The starting design is a 63-residue minibinder that lays its third helix across the target, a nonstructural protein. All structures and effects on binding described here are computational predictions, and none has been measured experimentally.

Target sequence: MIHYQFSIYDSKAGAYLPPFILPREEMAIRTFGDCINATDHQFSLHPEDYTLFRLGTWDDETARFTPEANGPHPVGNGVEFIRHQSPDYDHAAETSQDPKLETFSHEPSVLTSATGSNSTE

Starting design: QSEKEYLEQFMETLYQLLKEYGFNDLAEKFEDFMEEAENSDDYDEIFIKMFDFTAEFIRKLKQ

Folding the sequences together gives this model.
């Protein structure tokens, strides 16, 4: 199976953060986006300083890392991941950002097409 | 479950690095985070915090 290796470049520090491996790029994008939009997070305080990079692929059958042909591939700069609302004077956004992602909808039964939406059973 | 054990190993490694480099204030904050992470099963939130601490660690190393 092919996995993807990523890093985040901190342009102010002049360094790539330690790399991490995920099975899909969309997982890296989601996590990085959450960091950019978190309250009091290093990435959210200075999103322009941080850029998500894909470094290459990892094959778990051969233990081979294959780097990107032209070096780290920029997936996107932190400013590209900022969501539309600025919670600049809304403290509630701060409290709504984290663990209550799981309550974002709470079982909006519509998610499960057949079972949840009908309720009863 | 083995994922949780692996993540705990990784966090413990970063904690030791913070202590070895003498970043004691950051190491204390990280220790509090490790205790919170033990009571959480939200691995996404844990990774978000790991990036936060790692970013601060790297900035301290560059100074």
């Amino acid at each position: 199976m092919i996995h993807y290796q990523f890093s985040i470049y901190d342009s102010k520090a002049g360094a790539y953060l330690p790399p991490f491996i995920l099975p899909r790029e969309e997982m890296a994008i989601r996590t990085f986006g959450d960091c950019i939009n978190a309250t009091d997070h290093q990435f959210s305080l200075h999103p322009e300083d941080y850029t998500l990079f894909r470094l290459g692929t990892w094959d778990d059958e051969t233990a081979r890392f294959t780097p990107e042909a032209n070096g780290p591939h920029p997936v996107g700069n932190g400013v590209e991941f900022i969501r539309h609302q600025s919670p600049d004077y809304d403290h509630a956004a701060e409290t709504s950002q984290d663990p209550k992602l799981e309550t974002f909808s709470h079982e909006p039964s519509v998610l499960t097409s057949a079972t949840g939406s009908n309720s009863t059973e | 479950q083995s994922e949780k054990e692996y993540l705990e190993q990784f966090m413990e490694t970063l904690y030791q690095l913070l202590k070895e480099y003498g970043f004691n204030d950051l190491a204390e904050k990280f220790e509090d985070f490790m205790e919170e992470a033990e009571n959480s099963d939200d691995y996404d939130e844990i990774f978000i915090k790991m990036f936060d601490f790692t970013a601060e660690f790297i900035r301290k190393l560059k100074q």

At the center, binder Phe51 rests among target Ile8, Phe20, Thr31, Cys35 and Phe43. Binder Ile48 and Asp52 meet target His41 and its neighbors, while binder Thr54 and Ile58 cover target Leu17 and Pro18. Salt bridges join binder Asp44 to target Arg30, and binder Arg59 to target Asp10 and Asp49. Edits are named by binder position, and each design is compared with the current lead, initially this one.

The first design changes Phe51 to Leu, Arg59 to Val and Lys62 to Leu, and ranks lower. It cannot be placed reliably on the target. Valine cannot reproduce the arginine's salt bridges or its hydrogen bond to target Tyr50, a plausible cost, though the edits are not separated.

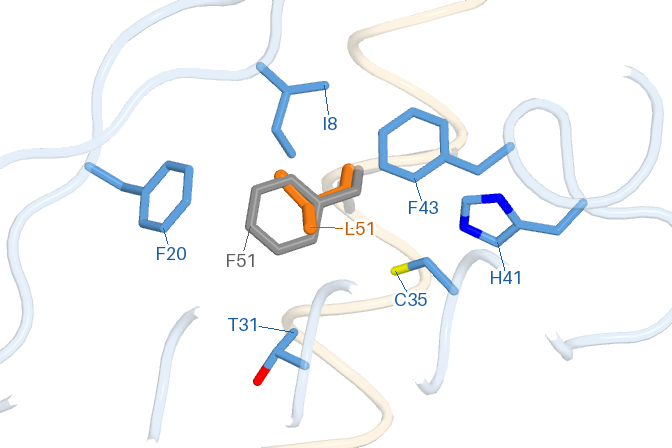
Phe51 to Leu, overlaid on the earlier pose near target Ile8, Phe20 and Phe43, with the old side chain gray, the new one orange and target residues blue. In every panel, a dashed line is a polar contact in that particular model; the text follows the consensus of the predictions, so the two can differ.

Changing Ile48 to Val, Phe51 to Met and Asp52 to Tyr is predicted to weaken binding. The binder's position becomes uncertain. All three original residues touched the stretch from target Cys35 to Phe43, so reshaping them together may spoil the fit.

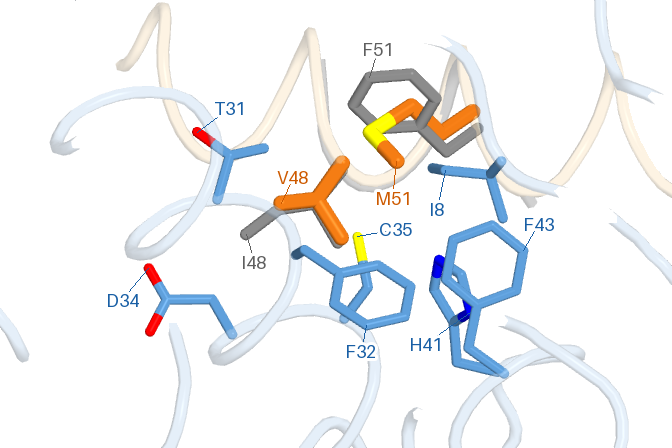
Phe51 to Met and Ile48 to Val, overlaid on the earlier pose near target Asp34, Cys35 and Phe43.

Asp32 to Arg with Phe51 to Leu is predicted to strengthen binding and becomes the current lead. Leucine keeps the ring's partners except target Thr31. The binder shifts, bringing its Phe47 against target Phe20 and its Glu56 against target Gln42. Binder Arg32 has no lasting contact, so the smaller central residue may be what permits a better seating.

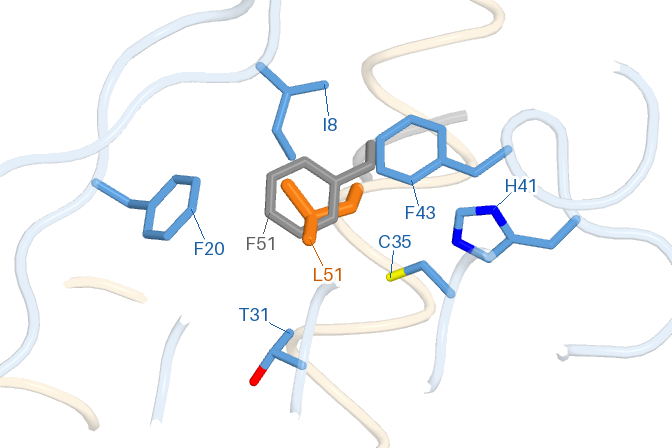
Phe51 to Leu among target Ile8, Phe20, Cys35 and Phe43.

A design with Ile48 to Met, Asp52 to Glu and Ile58 to Thr ranks lower. The edited residues largely keep their partners, but the pose moves. Binder Ala55 reaches target Leu17 while leaving Gln42 and Phe43, and binder Leu51 leaves target Cys35, which suggests a looser center.

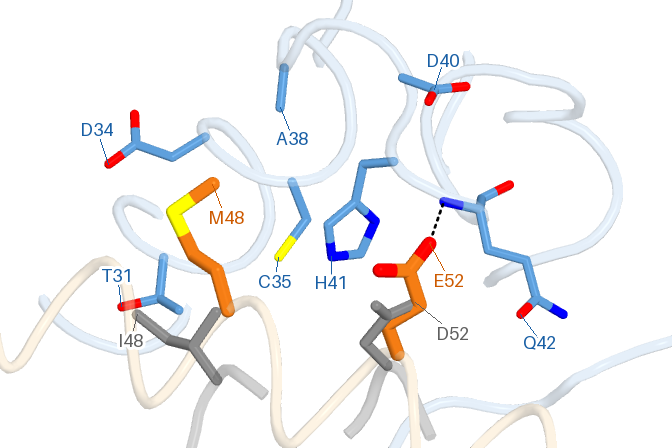
Ile48 to Met and Asp52 to Glu beside target Asp34, Cys35, His41 and Gln42.

Asp52 to Arg with Glu56 to Gln is predicted to be strongly deleterious. No dependable pose emerges. The aspartate lay against target His41 and hydrogen-bonded to the backbone of Gln42, and a long, positive side chain may be unable to take its place.

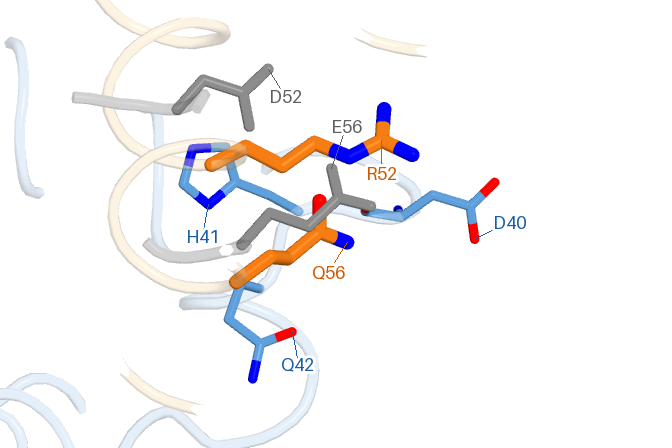
Asp52 to Arg and Glu56 to Gln near target Asp40, His41 and Gln42.

Combining Ile48 to Met, Ala55 to Leu and Ile58 to Thr is predicted to be beneficial, and all three edits are kept. Leucine adds target Leu17 to the alanine's partners, Gln42, Phe43 and Tyr50. The pose shifts, engaging binder Glu3 with target Met27 and binder Tyr6 with target His3, although binder Arg59 loses target Asp49. Since the other two edits also appeared in a lower-ranked design, better filling by leucine is the likeliest explanation.

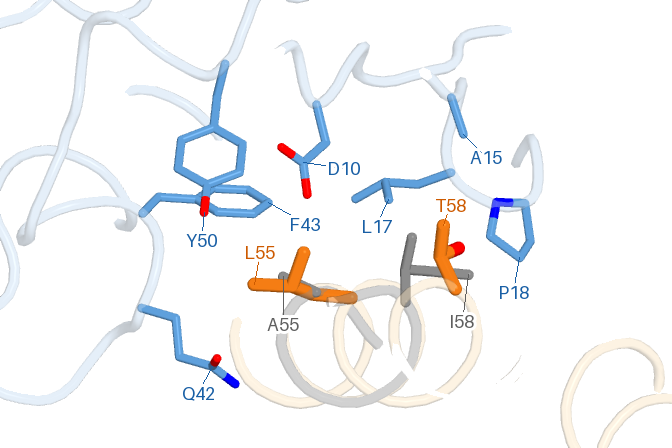
Ala55 to Leu and Ile58 to Thr near target Leu17, Gln42, Phe43 and Tyr50.

Binding is predicted to weaken with Asn24 to Asp, Asp44 to Pro and Glu45 to Arg. The arginine gains a salt bridge to target Asp40, but proline forfeits the one to target Arg30 and may also disturb the helix. Binder position 24 stays clear of the target.

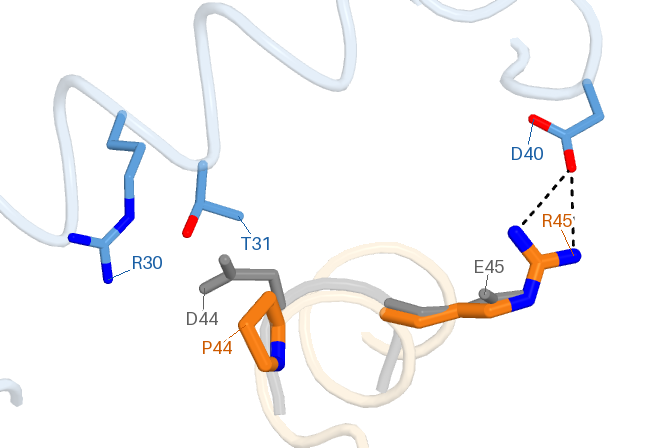
Asp44 to Pro and Glu45 to Arg near target Arg30 and Asp40.

With Phe10 to Asn, Tyr15 to Arg and Phe47 to Met, the design ranks higher and takes the lead. Asparagine still touches target Phe20 and adds a hydrogen bond to the backbone of Ile21, which a phenyl ring cannot offer. Methionine keeps target Phe20 and Thr31 but loses Leu22, and binder Arg15 has no steady partner. The new bond to a target strand is a plausible source of the gain.

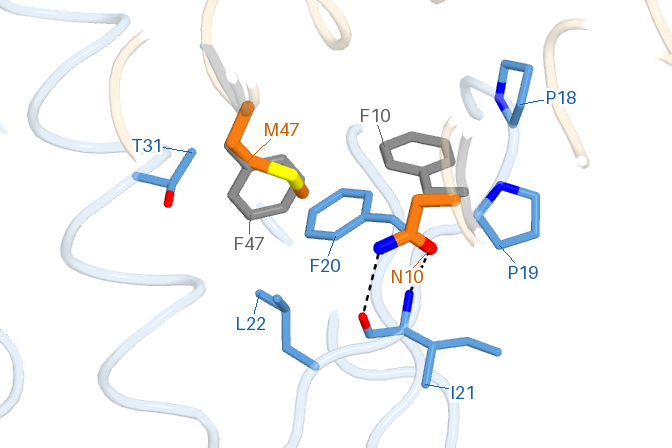
Phe47 to Met and Phe10 to Asn around target Phe20, Ile21 and Thr31.

Leu17 to Tyr, Leu55 to Ala and Lys62 to Leu together are predicted to be deleterious. Tyrosine stays on target Pro18, and binder position 62 trades target Ala15 for Ala13. Alanine retains only target Gln42, giving up Leu17, Phe43 and Tyr50, which again points to the value of leucine at 55.

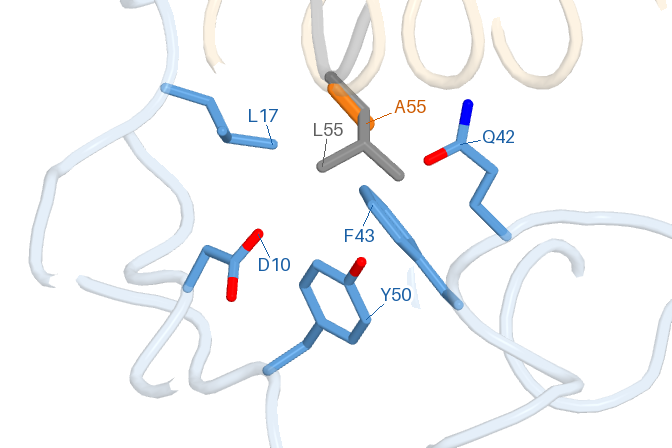
Leu55 to Ala near target Leu17, Gln42, Phe43 and Tyr50.

Glu3 to Trp, Asn10 to Phe, Met47 to Tyr and Leu55 to Trp are predicted to weaken binding sharply. The complex has no trustworthy arrangement. These rings remove the side chains that bonded to target Arg30 and Ile21, and tryptophan may overfill the space beside target Phe43.

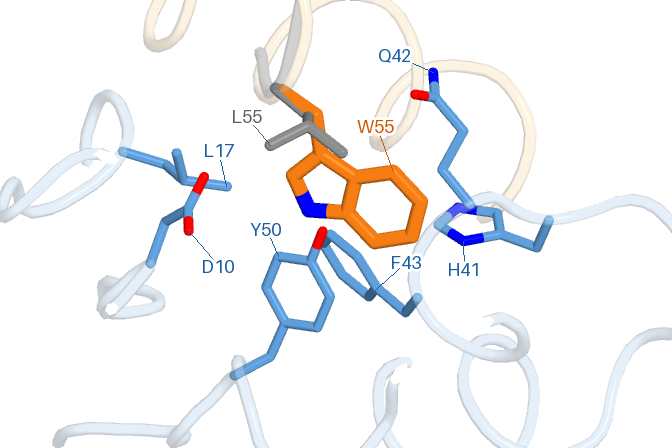
Leu55 to Trp, overlaid on the earlier pose near target Leu17, Phe43 and Tyr50.

The design carrying Glu12 to Asn, Thr13 to Ser and Thr54 to Met is predicted to strengthen binding and becomes the current lead. Only position 54 touches the target steadily. Threonine reached target Pro18 alone, whereas the longer, nonpolar methionine spans Leu17, Pro18 and Phe20. That coverage probably outweighs the lost salt bridge between binder Glu3 and target Arg30.

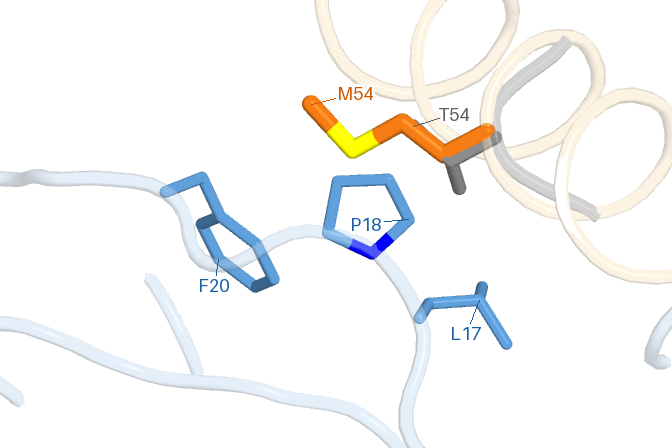
Thr54 to Met against target Leu17, Pro18 and Phe20.

Leu51 to Tyr, Asp52 to Asn and Met54 to Lys rank far lower. The model cannot settle on a placement. A hydroxyl and a positive charge are probably poor matches for the hydrophobic surface around target Phe20, and the acid beside target His41 disappears as well.

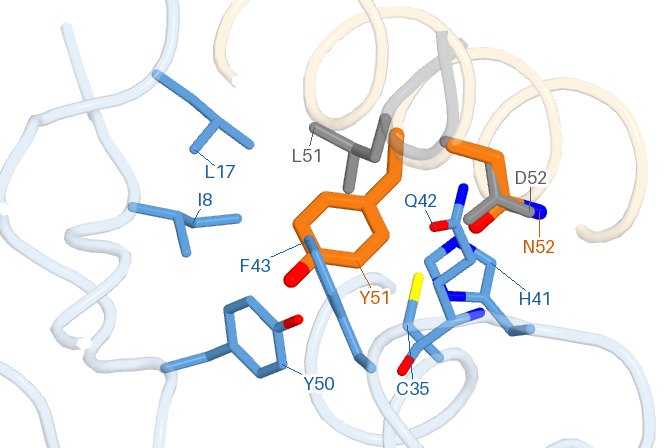
Leu51 to Tyr and Asp52 to Asn, overlaid on the earlier pose near target Ile8, His41 and Phe43.

Changing Met54 to Phe, Arg59 to Phe and Lys62 to Leu is predicted to be highly deleterious. The pose is again unresolved. Phenylalanine at 59 cannot pair with target Asp10 or hydrogen-bond to Gln42 and Tyr50, and a rigid ring at 54 may fit less readily than methionine.

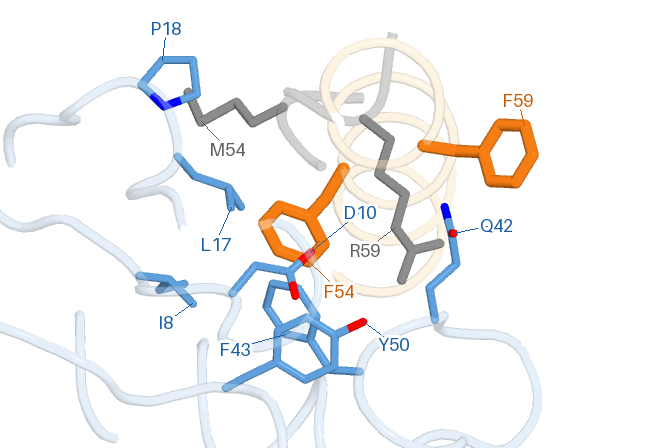
Arg59 to Phe and Met54 to Phe, overlaid on the earlier pose near target Asp10, Leu17, Pro18 and Tyr50.

Asn10 to Trp, Leu18 to Ile, Met48 to Arg and Met54 to Gln yield a design that ranks lower. Arginine gains a salt bridge to target Asp34, and glutamine a hydrogen bond to the backbone of target Pro18. However, tryptophan loses the bond to target Ile21, and binder positions 47 and 54 both leave target Phe20. The new polar contacts apparently do not repay these losses.

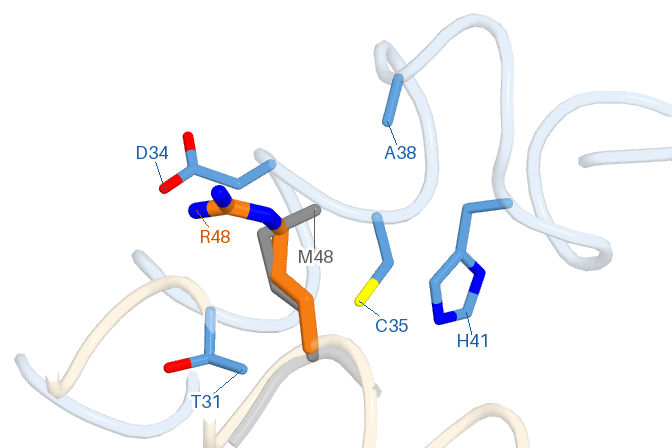
Met48 to Arg beside target Asp34, Cys35 and His41.

A large drop in binding is predicted for Gln9 to Ser, Leu17 to Phe and Leu55 to Ile. The first two positions keep their contacts, but isoleucine holds only target Gln42 and Phe43, losing Asp10, Leu17 and Tyr50. Binder residues 52 and 56 also lose contacts with target Gln42. Isoleucine branches closer to the backbone than leucine, so shape seems to matter as well as size.

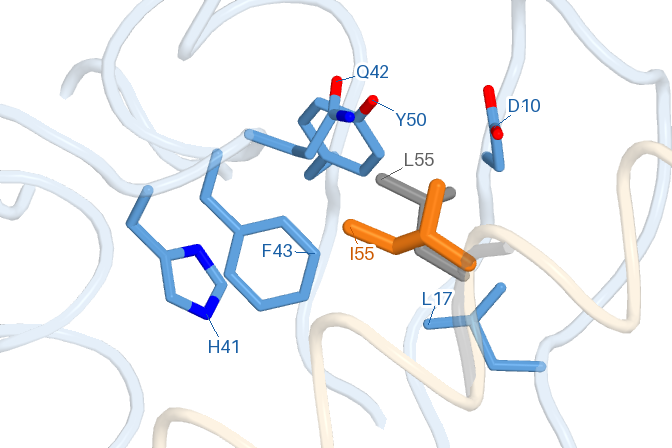
Leu55 to Ile near target Asp10, Leu17, Phe43 and Tyr50.

Asn39 to Gly with Asp52 to Glu is predicted to be neutral, and the current lead stands. Binder position 39 has no steady partner, and glutamate preserves the aspartate's contacts with target His41 and Gln42, including the bond to the backbone. Either acid appears to serve.

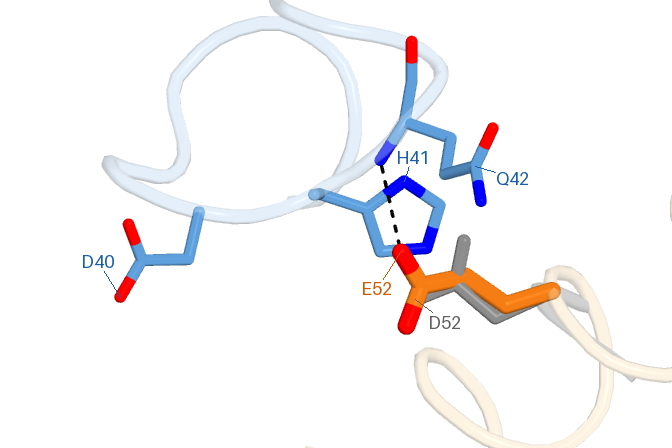
Asp52 to Glu beside target Asp40, His41 and Gln42.

Tyr6 to Val, Asp52 to Ser and Glu56 to Asn rank much lower. No reliable binding mode is found. The tyrosine hydrogen-bonded to target His3 and covered Met1, Ile21, Leu22 and Pro23, a spread valine is unlikely to match. Both acids facing target Gln42 go too, so the cause cannot be pinned down.

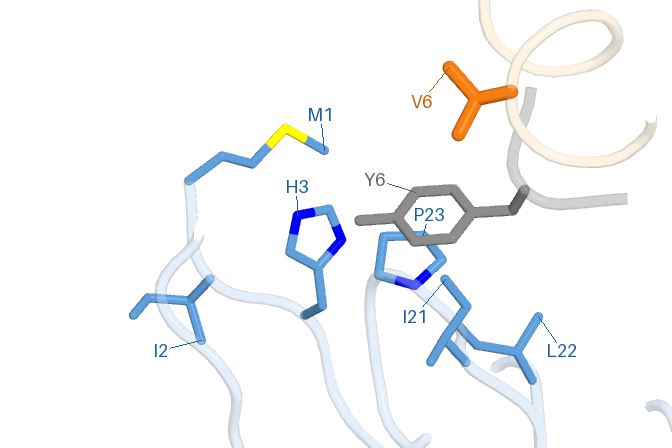
Tyr6 to Val, overlaid on the earlier pose near target His3, Ile21, Leu22 and Pro23.

Leu51 to Asp, Asp52 to Gln, Leu55 to Ile and Phe57 to Met are predicted to weaken binding greatly. The binder has no well-defined position. Burying a carboxylate among target Ile8, Phe20 and Phe43 would be costly, and the design also alters the side chains facing target His41, Tyr50 and Pro18.

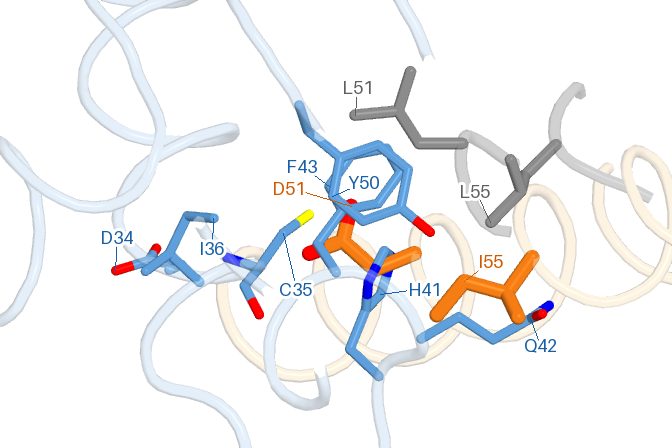
Leu51 to Asp and Leu55 to Ile, overlaid on the earlier pose near target Cys35, Phe43 and Tyr50.

Lys29 to Arg, Glu45 to Arg, Asp52 to Glu and Leu61 to Lys are predicted to be beneficial and are carried forward. Binder Arg45 forms a salt bridge with target Asp40, this time with binder Asp44 still in place. Glutamate keeps the aspartate's contacts, and positions 29 and 61 have none that persist. Binder Lys62 gains target Ala13, while binder Glu56 loses its bond to target Gln42. The added charge pair is a likely contributor, though it is not isolated.

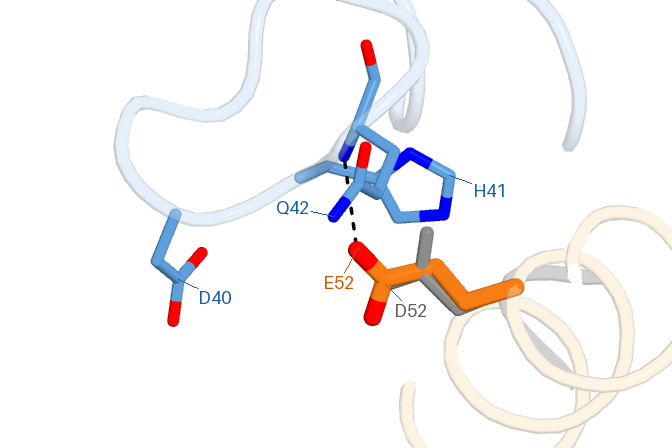
Asp52 to Glu near target Asp40, His41 and Gln42.

This design is the best overall, ranking far above the start with a confidently predicted interface.

Final design: QSEKEYLEQNMNSLRQLLKEYGFNDLAERFERFMEEAENSDDYDRIMMKMLEFMLEFTRKKKQ

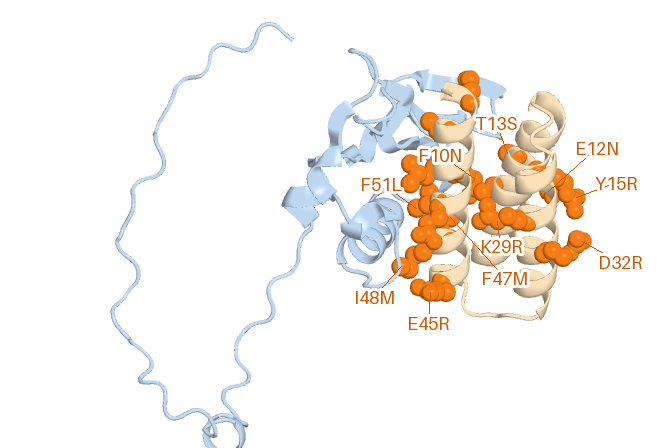
The final complex, with the target pale blue, the binder pale orange and side chains that differ from the start shown as orange spheres.

The predictions favor a third helix with a well-fitted aliphatic face: Leu51 against target Ile8, Phe20 and Phe43, Met54 across target Leu17, Pro18 and Phe20, and Leu55 reaching target Phe43 and Tyr50. Binder Met47 and Met48 extend this face toward target Thr31 and Cys35. From the first helix, Tyr6 and Asn10 add hydrogen bonds to target His3 and the Ile21 backbone.

Around this core, the favored designs place an acid at binder 44 for target Arg30, arginines at 45 and 59 for target Asp40 and Asp10, and aspartate or glutamate at 52 beside target His41 and Gln42. The predictions disfavor polar or charged replacements for Leu51 and Met54, alanine, isoleucine or tryptophan in place of Leu55, proline at 44, and loss of the acid at 52 or the arginine at 59. Because these edits always come in groups, each preference remains an inference.